# Substitutions at a nanobody's interface with a rust hydrophobin

Target, a hydrophobin from Puccinia coronata f. sp. avenae: MQSSSFIALVALLLIQSQVAYSTFLCNDQSKIKSTVGYCMRKINTSDYIYKELRVWKKLGVEMIVMEANKAAPDLSGYTCPDTFLIVNRPVERRVCCQLPKSRATDGILMGYTETQIFQNCYARGT

Starting nanobody: QVQLQESGGGLVQPGGSLRLSCAASGRLPKYYRMSWFRQAPGKEREFVAVAGWSGSNTFYADSVQGRFTVSRDDAKNTVYLQMNSLKPEDTAVYYCAIEEWTFKESEYKYWGQGTQVTVSS

The site combined the target's loop around Ile32, its helix around Phe118, and the strand and tail from Cys121 to Gly125. The nanobody met the loop with its framework and all three CDRs, the helix mainly with CDR1 and CDR2, and the strand with CDR3. Numbering is sequential along each chain and follows no antibody scheme.

Nothing here was measured; structures and binding effects alike are computational predictions. The starting design was the first running best.

## CDR1 and its neighbours

The first variant was Y31R/K104R. Binder Tyr31 lay against target Glu114, Thr115 and Phe118, hydrogen bonding to Thr115, while Lys104 paired backbones with target Gly125. According to the prediction, this variant bound far worse than the running best. It had no reliable pose. Losing a ring against the helix may have hurt, but the two effects could not be separated.

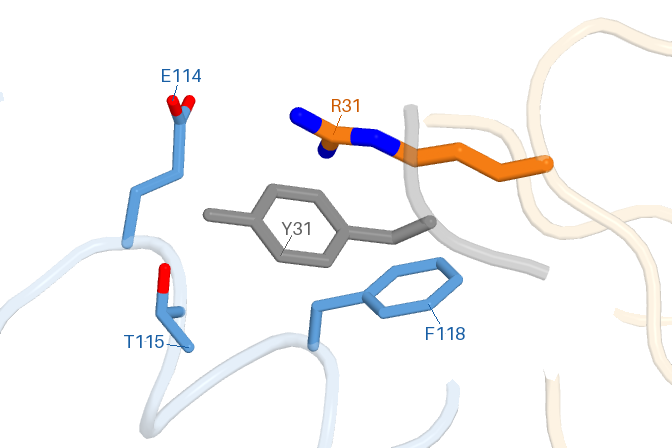
Y31R beside target Glu114, Thr115 and Phe118, with the old side chain gray, the new one orange and target residues blue. In every panel, a dashed line is a polar contact in that particular model; the description keeps to bonds found in a majority of the models.

R33N replaced an arginine that rested on target Ile32 and hydrogen bonded to the backbone of Phe118 and Cys121. The variant was thought to leave the binder far less able to bind, and its placement was uncertain. Asparagine is probably too short to bridge the loop and those carbonyls.

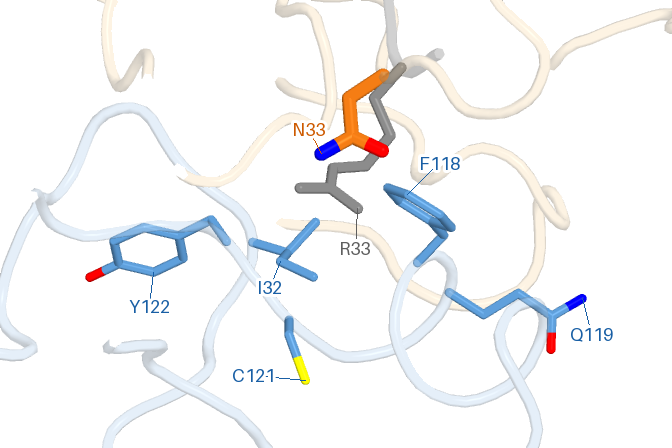
R33N laid onto the earlier pose, near target Ile32, Phe118 and Cys121.

Y31F/K104L/S106G changed the helix contact, the residue paired with target Gly125, and Ser106, which bonded to target Ala123 through both backbone and side chain. After these substitutions, predicted affinity was far lower, with no dependable pose. Two hydrogen-bonding hydroxyls had gone, and glycine may have loosened CDR3.

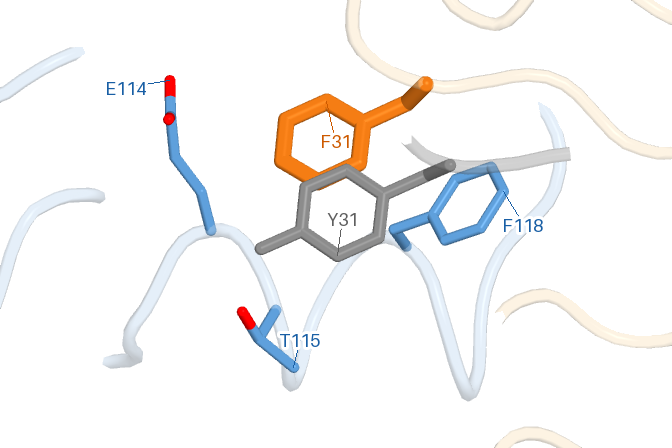
Y31F beside target Glu114, Thr115 and Phe118.

## The target's loop and the flanking contacts

F59D put a carboxylate where a CDR2 ring had covered target Gln29, Ile32 and Lys33. Computed binding went sharply down, and the binder found no convincing position. Despite the nearby lysine, this patch seems to favor a broad nonpolar face over a negative charge.

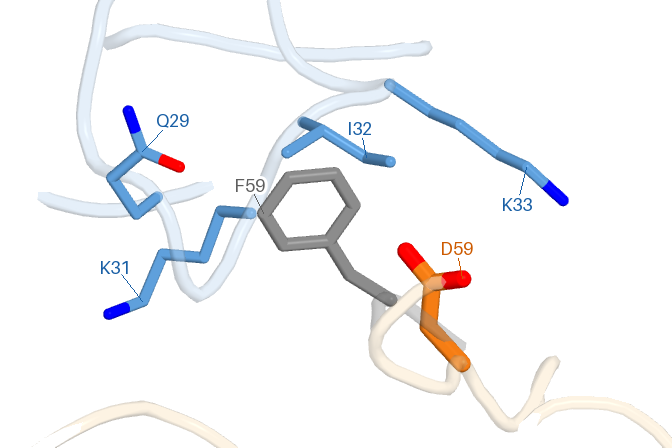
F59D beside target Gln29, Ile32 and Lys33.

R33Y/E99W/W101L altered the bridging arginine, Glu99 against target Lys31, and Trp101, which spread over target Met40, Val95, Ile117, Phe118 and Cys121 to Ala123. The combination was predicted to be highly detrimental relative to the running best. No clear pose emerged. Given R33N, losing the arginine could have been enough.

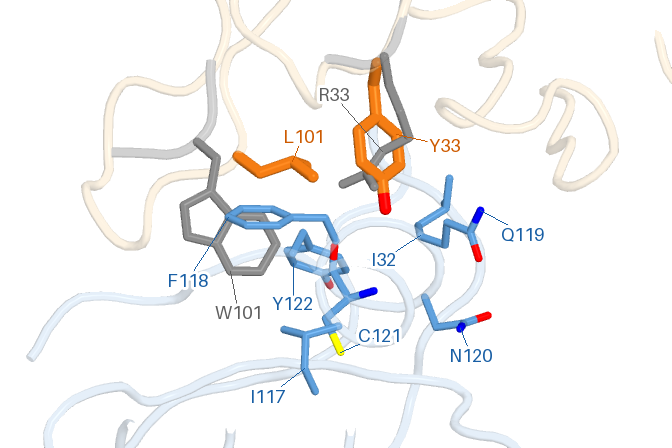
W101L and R33Y laid onto the earlier pose, near target Ile32, Phe118 and Cys121.

## Along the helix and strand

In K30N/Y31W/W53H, all three original binder residues faced the target's helix: Lys30 grazed Glu114, Tyr31 lay alongside, and Trp53 leaned on Gln119. The prediction had this variant binding far worse, without a trustworthy pose. The starting contacts did not single out a cause.

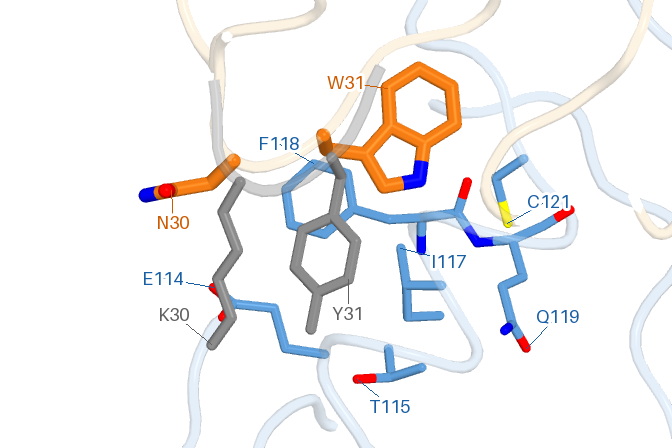
Y31W and K30N laid onto the earlier pose, near target Glu114, Thr115 and Phe118.

W101I/E105L replaced the broadly packed tryptophan and a glutamate that formed a salt bridge with target Arg124 and bonded to the Gly125 backbone. The pair was expected to leave the binder much less able to bind. Its placement was unresolved. Leucine cannot make the glutamate's polar bonds, and branched isoleucine may have fitted poorly.

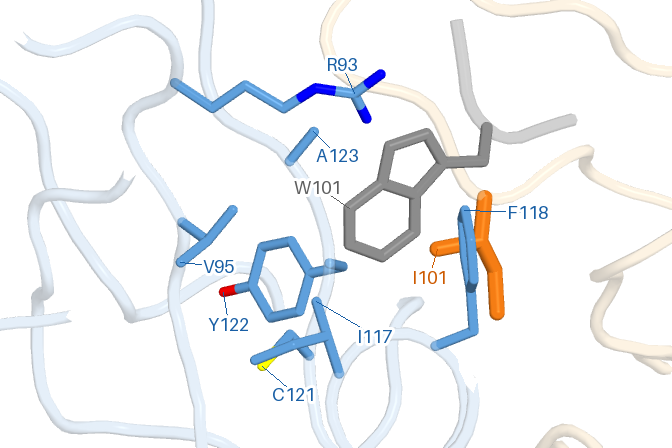
W101I laid onto the earlier pose, near target Val95, Phe118 and Tyr122.

Y31Q/V50I/K104R changed the helix contact, Val50 against target Ile32, and the lysine paired with target Gly125. Afterwards, modelled affinity was much lower, with no settled pose. Each substitution at 50 and 104 was conservative, although one extra carbon could have crowded target Ile32, and position 31 had again lost its ring.

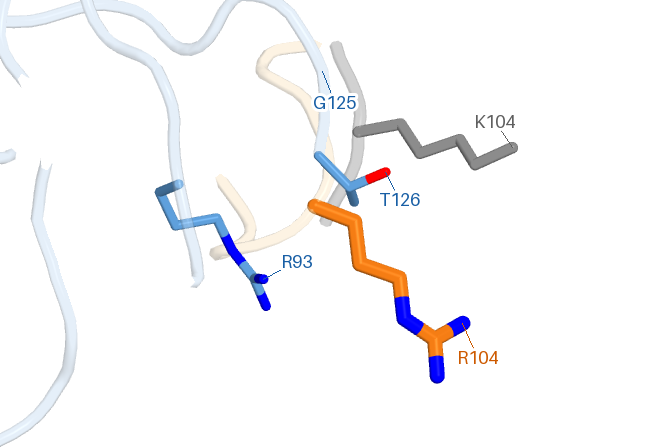
K104R beside target Arg93, Gly125 and Thr126.

E105D shortened the acid that engaged target Arg124 and Gly125. Predicted binding stayed roughly put, and the substitution was not kept. Aspartate retained the Gly125 bond but lost Arg124, while the backbones of binder Ser54 and Ser106 gained bonds to target Gln119 and Lys31, respectively. The salt bridge was apparently dispensable, or those gains offset it.

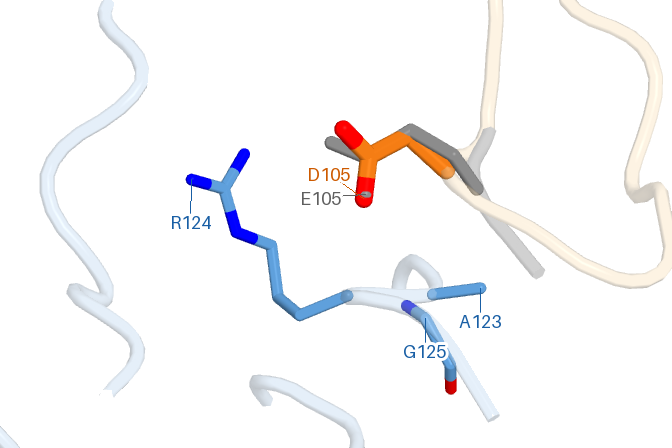
E105D beside target Ala123, Arg124 and Gly125.

## Framework-side contacts and the base of CDR3

Y31K/V50S replaced the ring on the target's helix and the valine on its Ile32. This was predicted to be very damaging to binding, and no firm pose resulted. Both substitutions plausibly gave up nonpolar packing, whatever attraction lysine had for target Glu114.

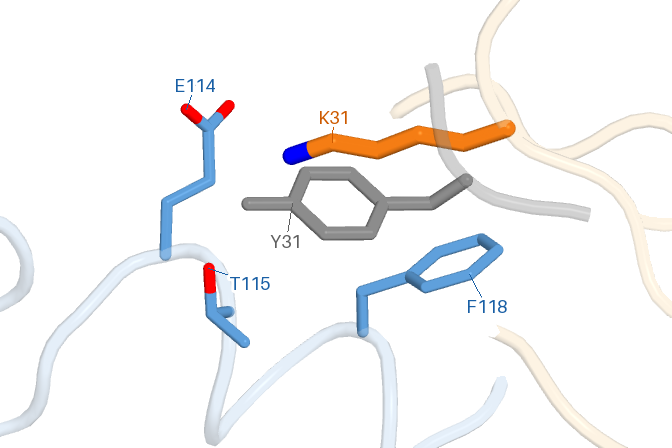
Y31K beside target Glu114, Thr115 and Phe118.

V50E/Y108I changed that valine and Tyr108, which touched target Ser30 and Lys31 and bonded to the Ser30 backbone. According to the model, the variant bound far worse. It could not be placed reliably. Burying a charge beside target Ile32 and losing the tyrosine's hydroxyl were both plausible costs.

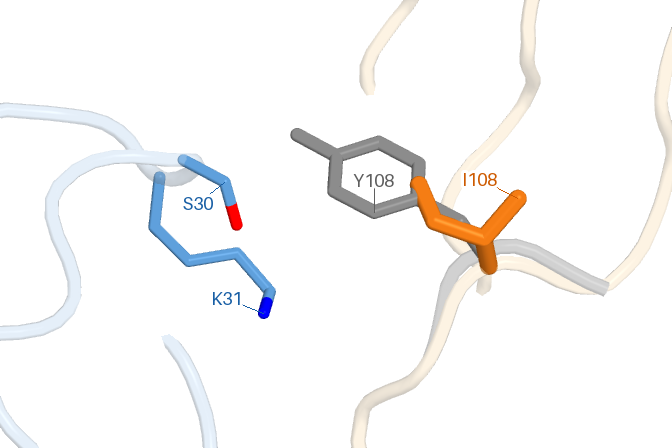
Y108I laid onto the earlier pose, near target Ser30 and Lys31.

E99D/K104R kept both charges at the residues meeting target Lys31 and Gly125. The variant was nevertheless predicted to leave the binder far less able to bind, with its pose in doubt. Aspartate may have fallen short of target Lys31. K104R had now appeared in three poor variants, but never alone.

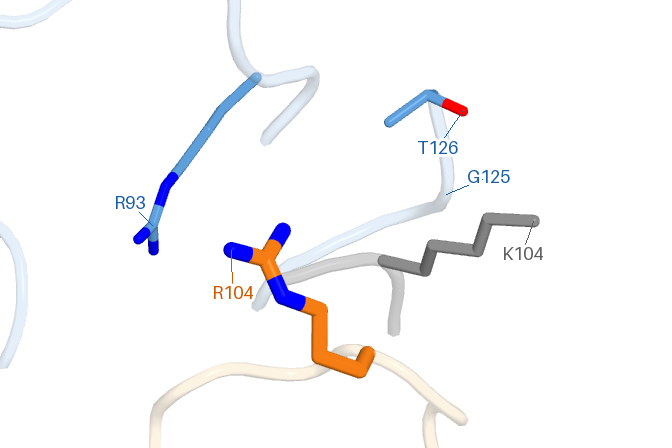
K104R laid onto the earlier pose, near target Arg93, Gly125 and Thr126.

Y31F/E99D/S106E altered the contacts with the target's helix, Lys31 and Ala123. After these substitutions, computed affinity was far lower and the arrangement uncertain. Glutamate probably could not copy serine's short bond to the strand, though the other two substitutions remained suspects.

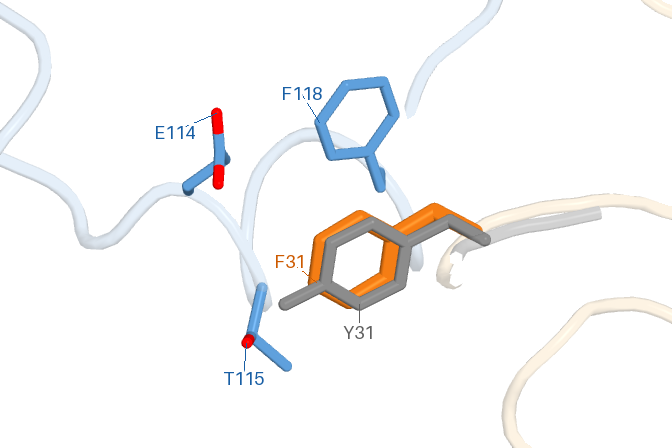
Y31F laid onto the earlier pose, near target Glu114, Thr115 and Phe118.

## CDR2 and the middle of CDR3

Y31W/N57R/F103G replaced Tyr31 on the target's helix, Asn57 on its Ile32, and Phe103, which only brushed its Arg93 and Thr126. Predicted binding went up, and this became the running best. Trp31 packed on target Glu114 and Phe118 without the Thr115 bond. Arg57 bonded to target Gln98 and the Lys33 backbone and touched Asn120, while the Gly103 backbone bonded to target Arg93. The new polar contacts probably helped, although none was isolated. Y31W, part of an earlier loss, was evidently tolerable in this company.

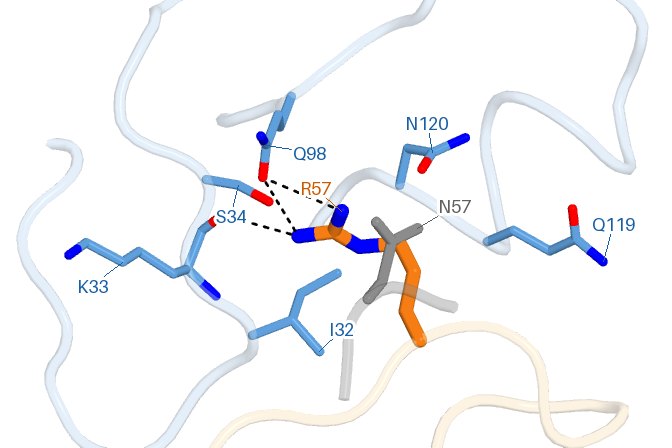
N57R, with the old binder laid onto the new pose, near target Lys33, Gln98 and Asn120.

F59L, made on that background, replaced the ring still covering target Ile32 and Lys33. The model rated it highly detrimental to binding and offered no credible pose. With F59D, this suggested that the ring's size and flatness mattered beyond hydrophobicity alone.

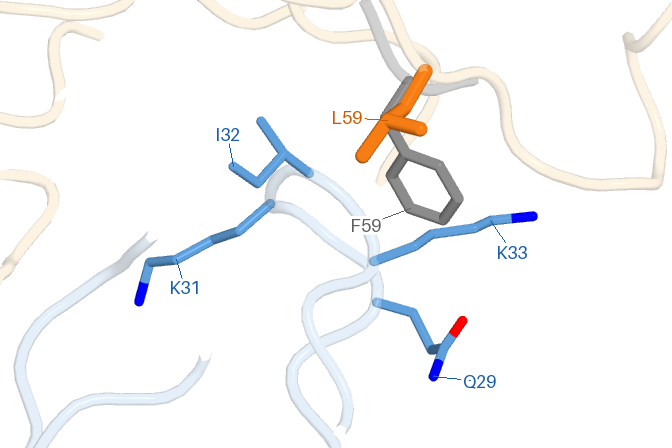
F59L beside target Gln29, Ile32 and Lys33.

W101L, now alone, shrank the tryptophan lying across the target's helix and strands, including Arg93. According to the prediction, the variant bound better, and it became the running best. Leucine packed only on target Phe118, but its backbone bonded to Arg93. Binder Thr102 gained packing on target Phe118, Arg57 reached target Ile32, and the Ser106 backbone bonded to target Lys31. The smaller side chain may have let CDR3 settle better. Its earlier poor showing could have reflected its partners or the different background.

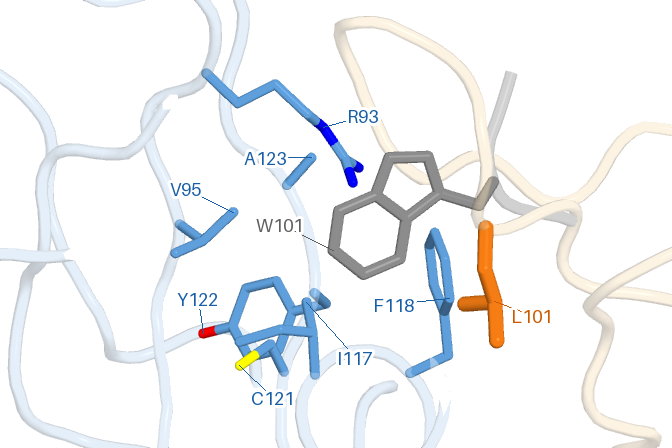
W101L beside target Arg93, Phe118 and Tyr122.

W53Y/G55A changed Trp53, then resting on target Phe118 and Gln119, and Gly55, which had no persistent contact. The pair was thought to leave the binder better able to bind, and was carried forward. Tyr53 touched only target Gln119, and Ala55 still made no steady contact. The Thr102 backbone gained a bond to target Arg93, while Arg57 left target Ile32. Alanine may have stiffened CDR2, but the contacts did not clearly explain the gain.

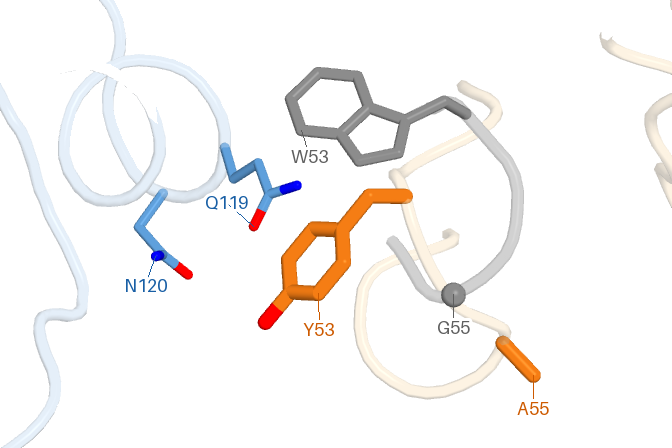
W53Y and G55A, with the old binder laid onto the new pose, near target Gln119 and Asn120.

V50I/F59Q changed two binder residues packed on target Ile32, the phenylalanine also touching Lys33. Afterwards, predicted affinity was far lower, with no secure pose, so the running best stood. Losing the ring was the likelier cause, given the two single substitutions at 59.

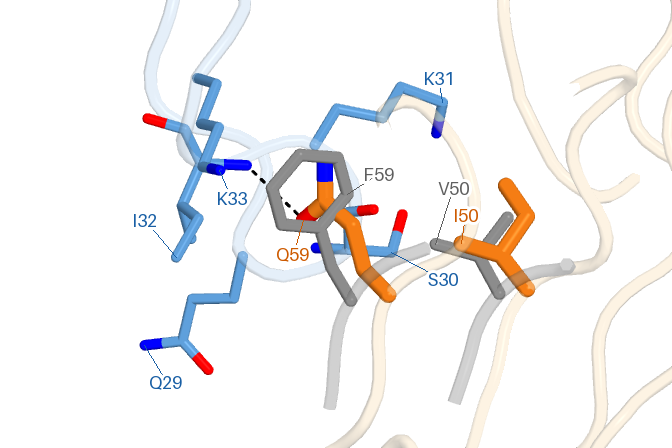
F59Q and V50I beside target Lys31, Ile32 and Lys33.

## What the target wants from a binder

The overall best carried Y31W/W53Y/G55A/N57R/W101L/F103G. It had a confidently modelled interface and was predicted to bind far better than the start.

Final sequence: QVQLQESGGGLVQPGGSLRLSCAASGRLPKWYRMSWFRQAPGKEREFVAVAGYSASRTFYADSVQGRFTVSRDDAKNTVYLQMNSLKPEDTAVYYCAIEELTGKESEYKYWGQGTQVTVSS

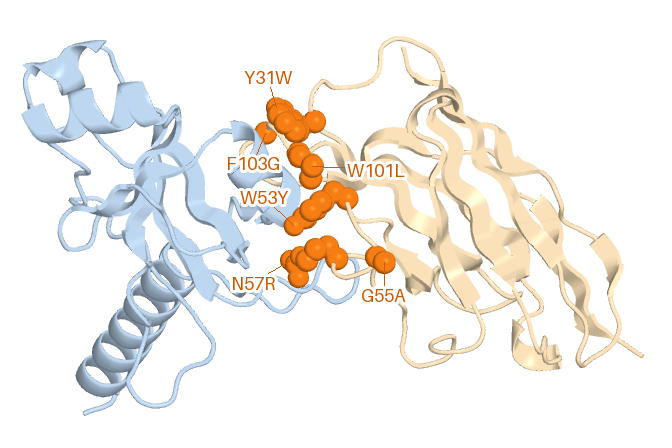
The final complex, with the target pale blue, the binder pale orange and side chains that differ from the start as orange spheres.

The predictions favored enclosing target Ile32 with binder Phe59, Val50 and Arg33, the arginine also reaching the backbone of target Phe118 and Cys121. Framework Phe37 and Phe47, with Glu99 and Tyr108, held the rest of that loop. Against the helix, the best design used aromatic residues at 31 and 53, and Lys30 formed a salt bridge with target Glu114. Arg57 supplied a long polar reach to target Ser34 and Gln98.

In CDR3, the predictions favored backbone hydrogen bonding over bulk. Leu101, Thr102 and Gly103 all bonded to target Arg93 through their backbones, while Lys104 and Ser106 paired with target Gly125 and Ala123. Either acid served at 105.

The clearest things to avoid were shortening Arg33 and removing the ring at 59. Substitutions at 50, 99, 104, 106 and 108, and nonaromatic residues at 31, also accompanied large predicted losses, but only in combinations, so those cautions are less certain.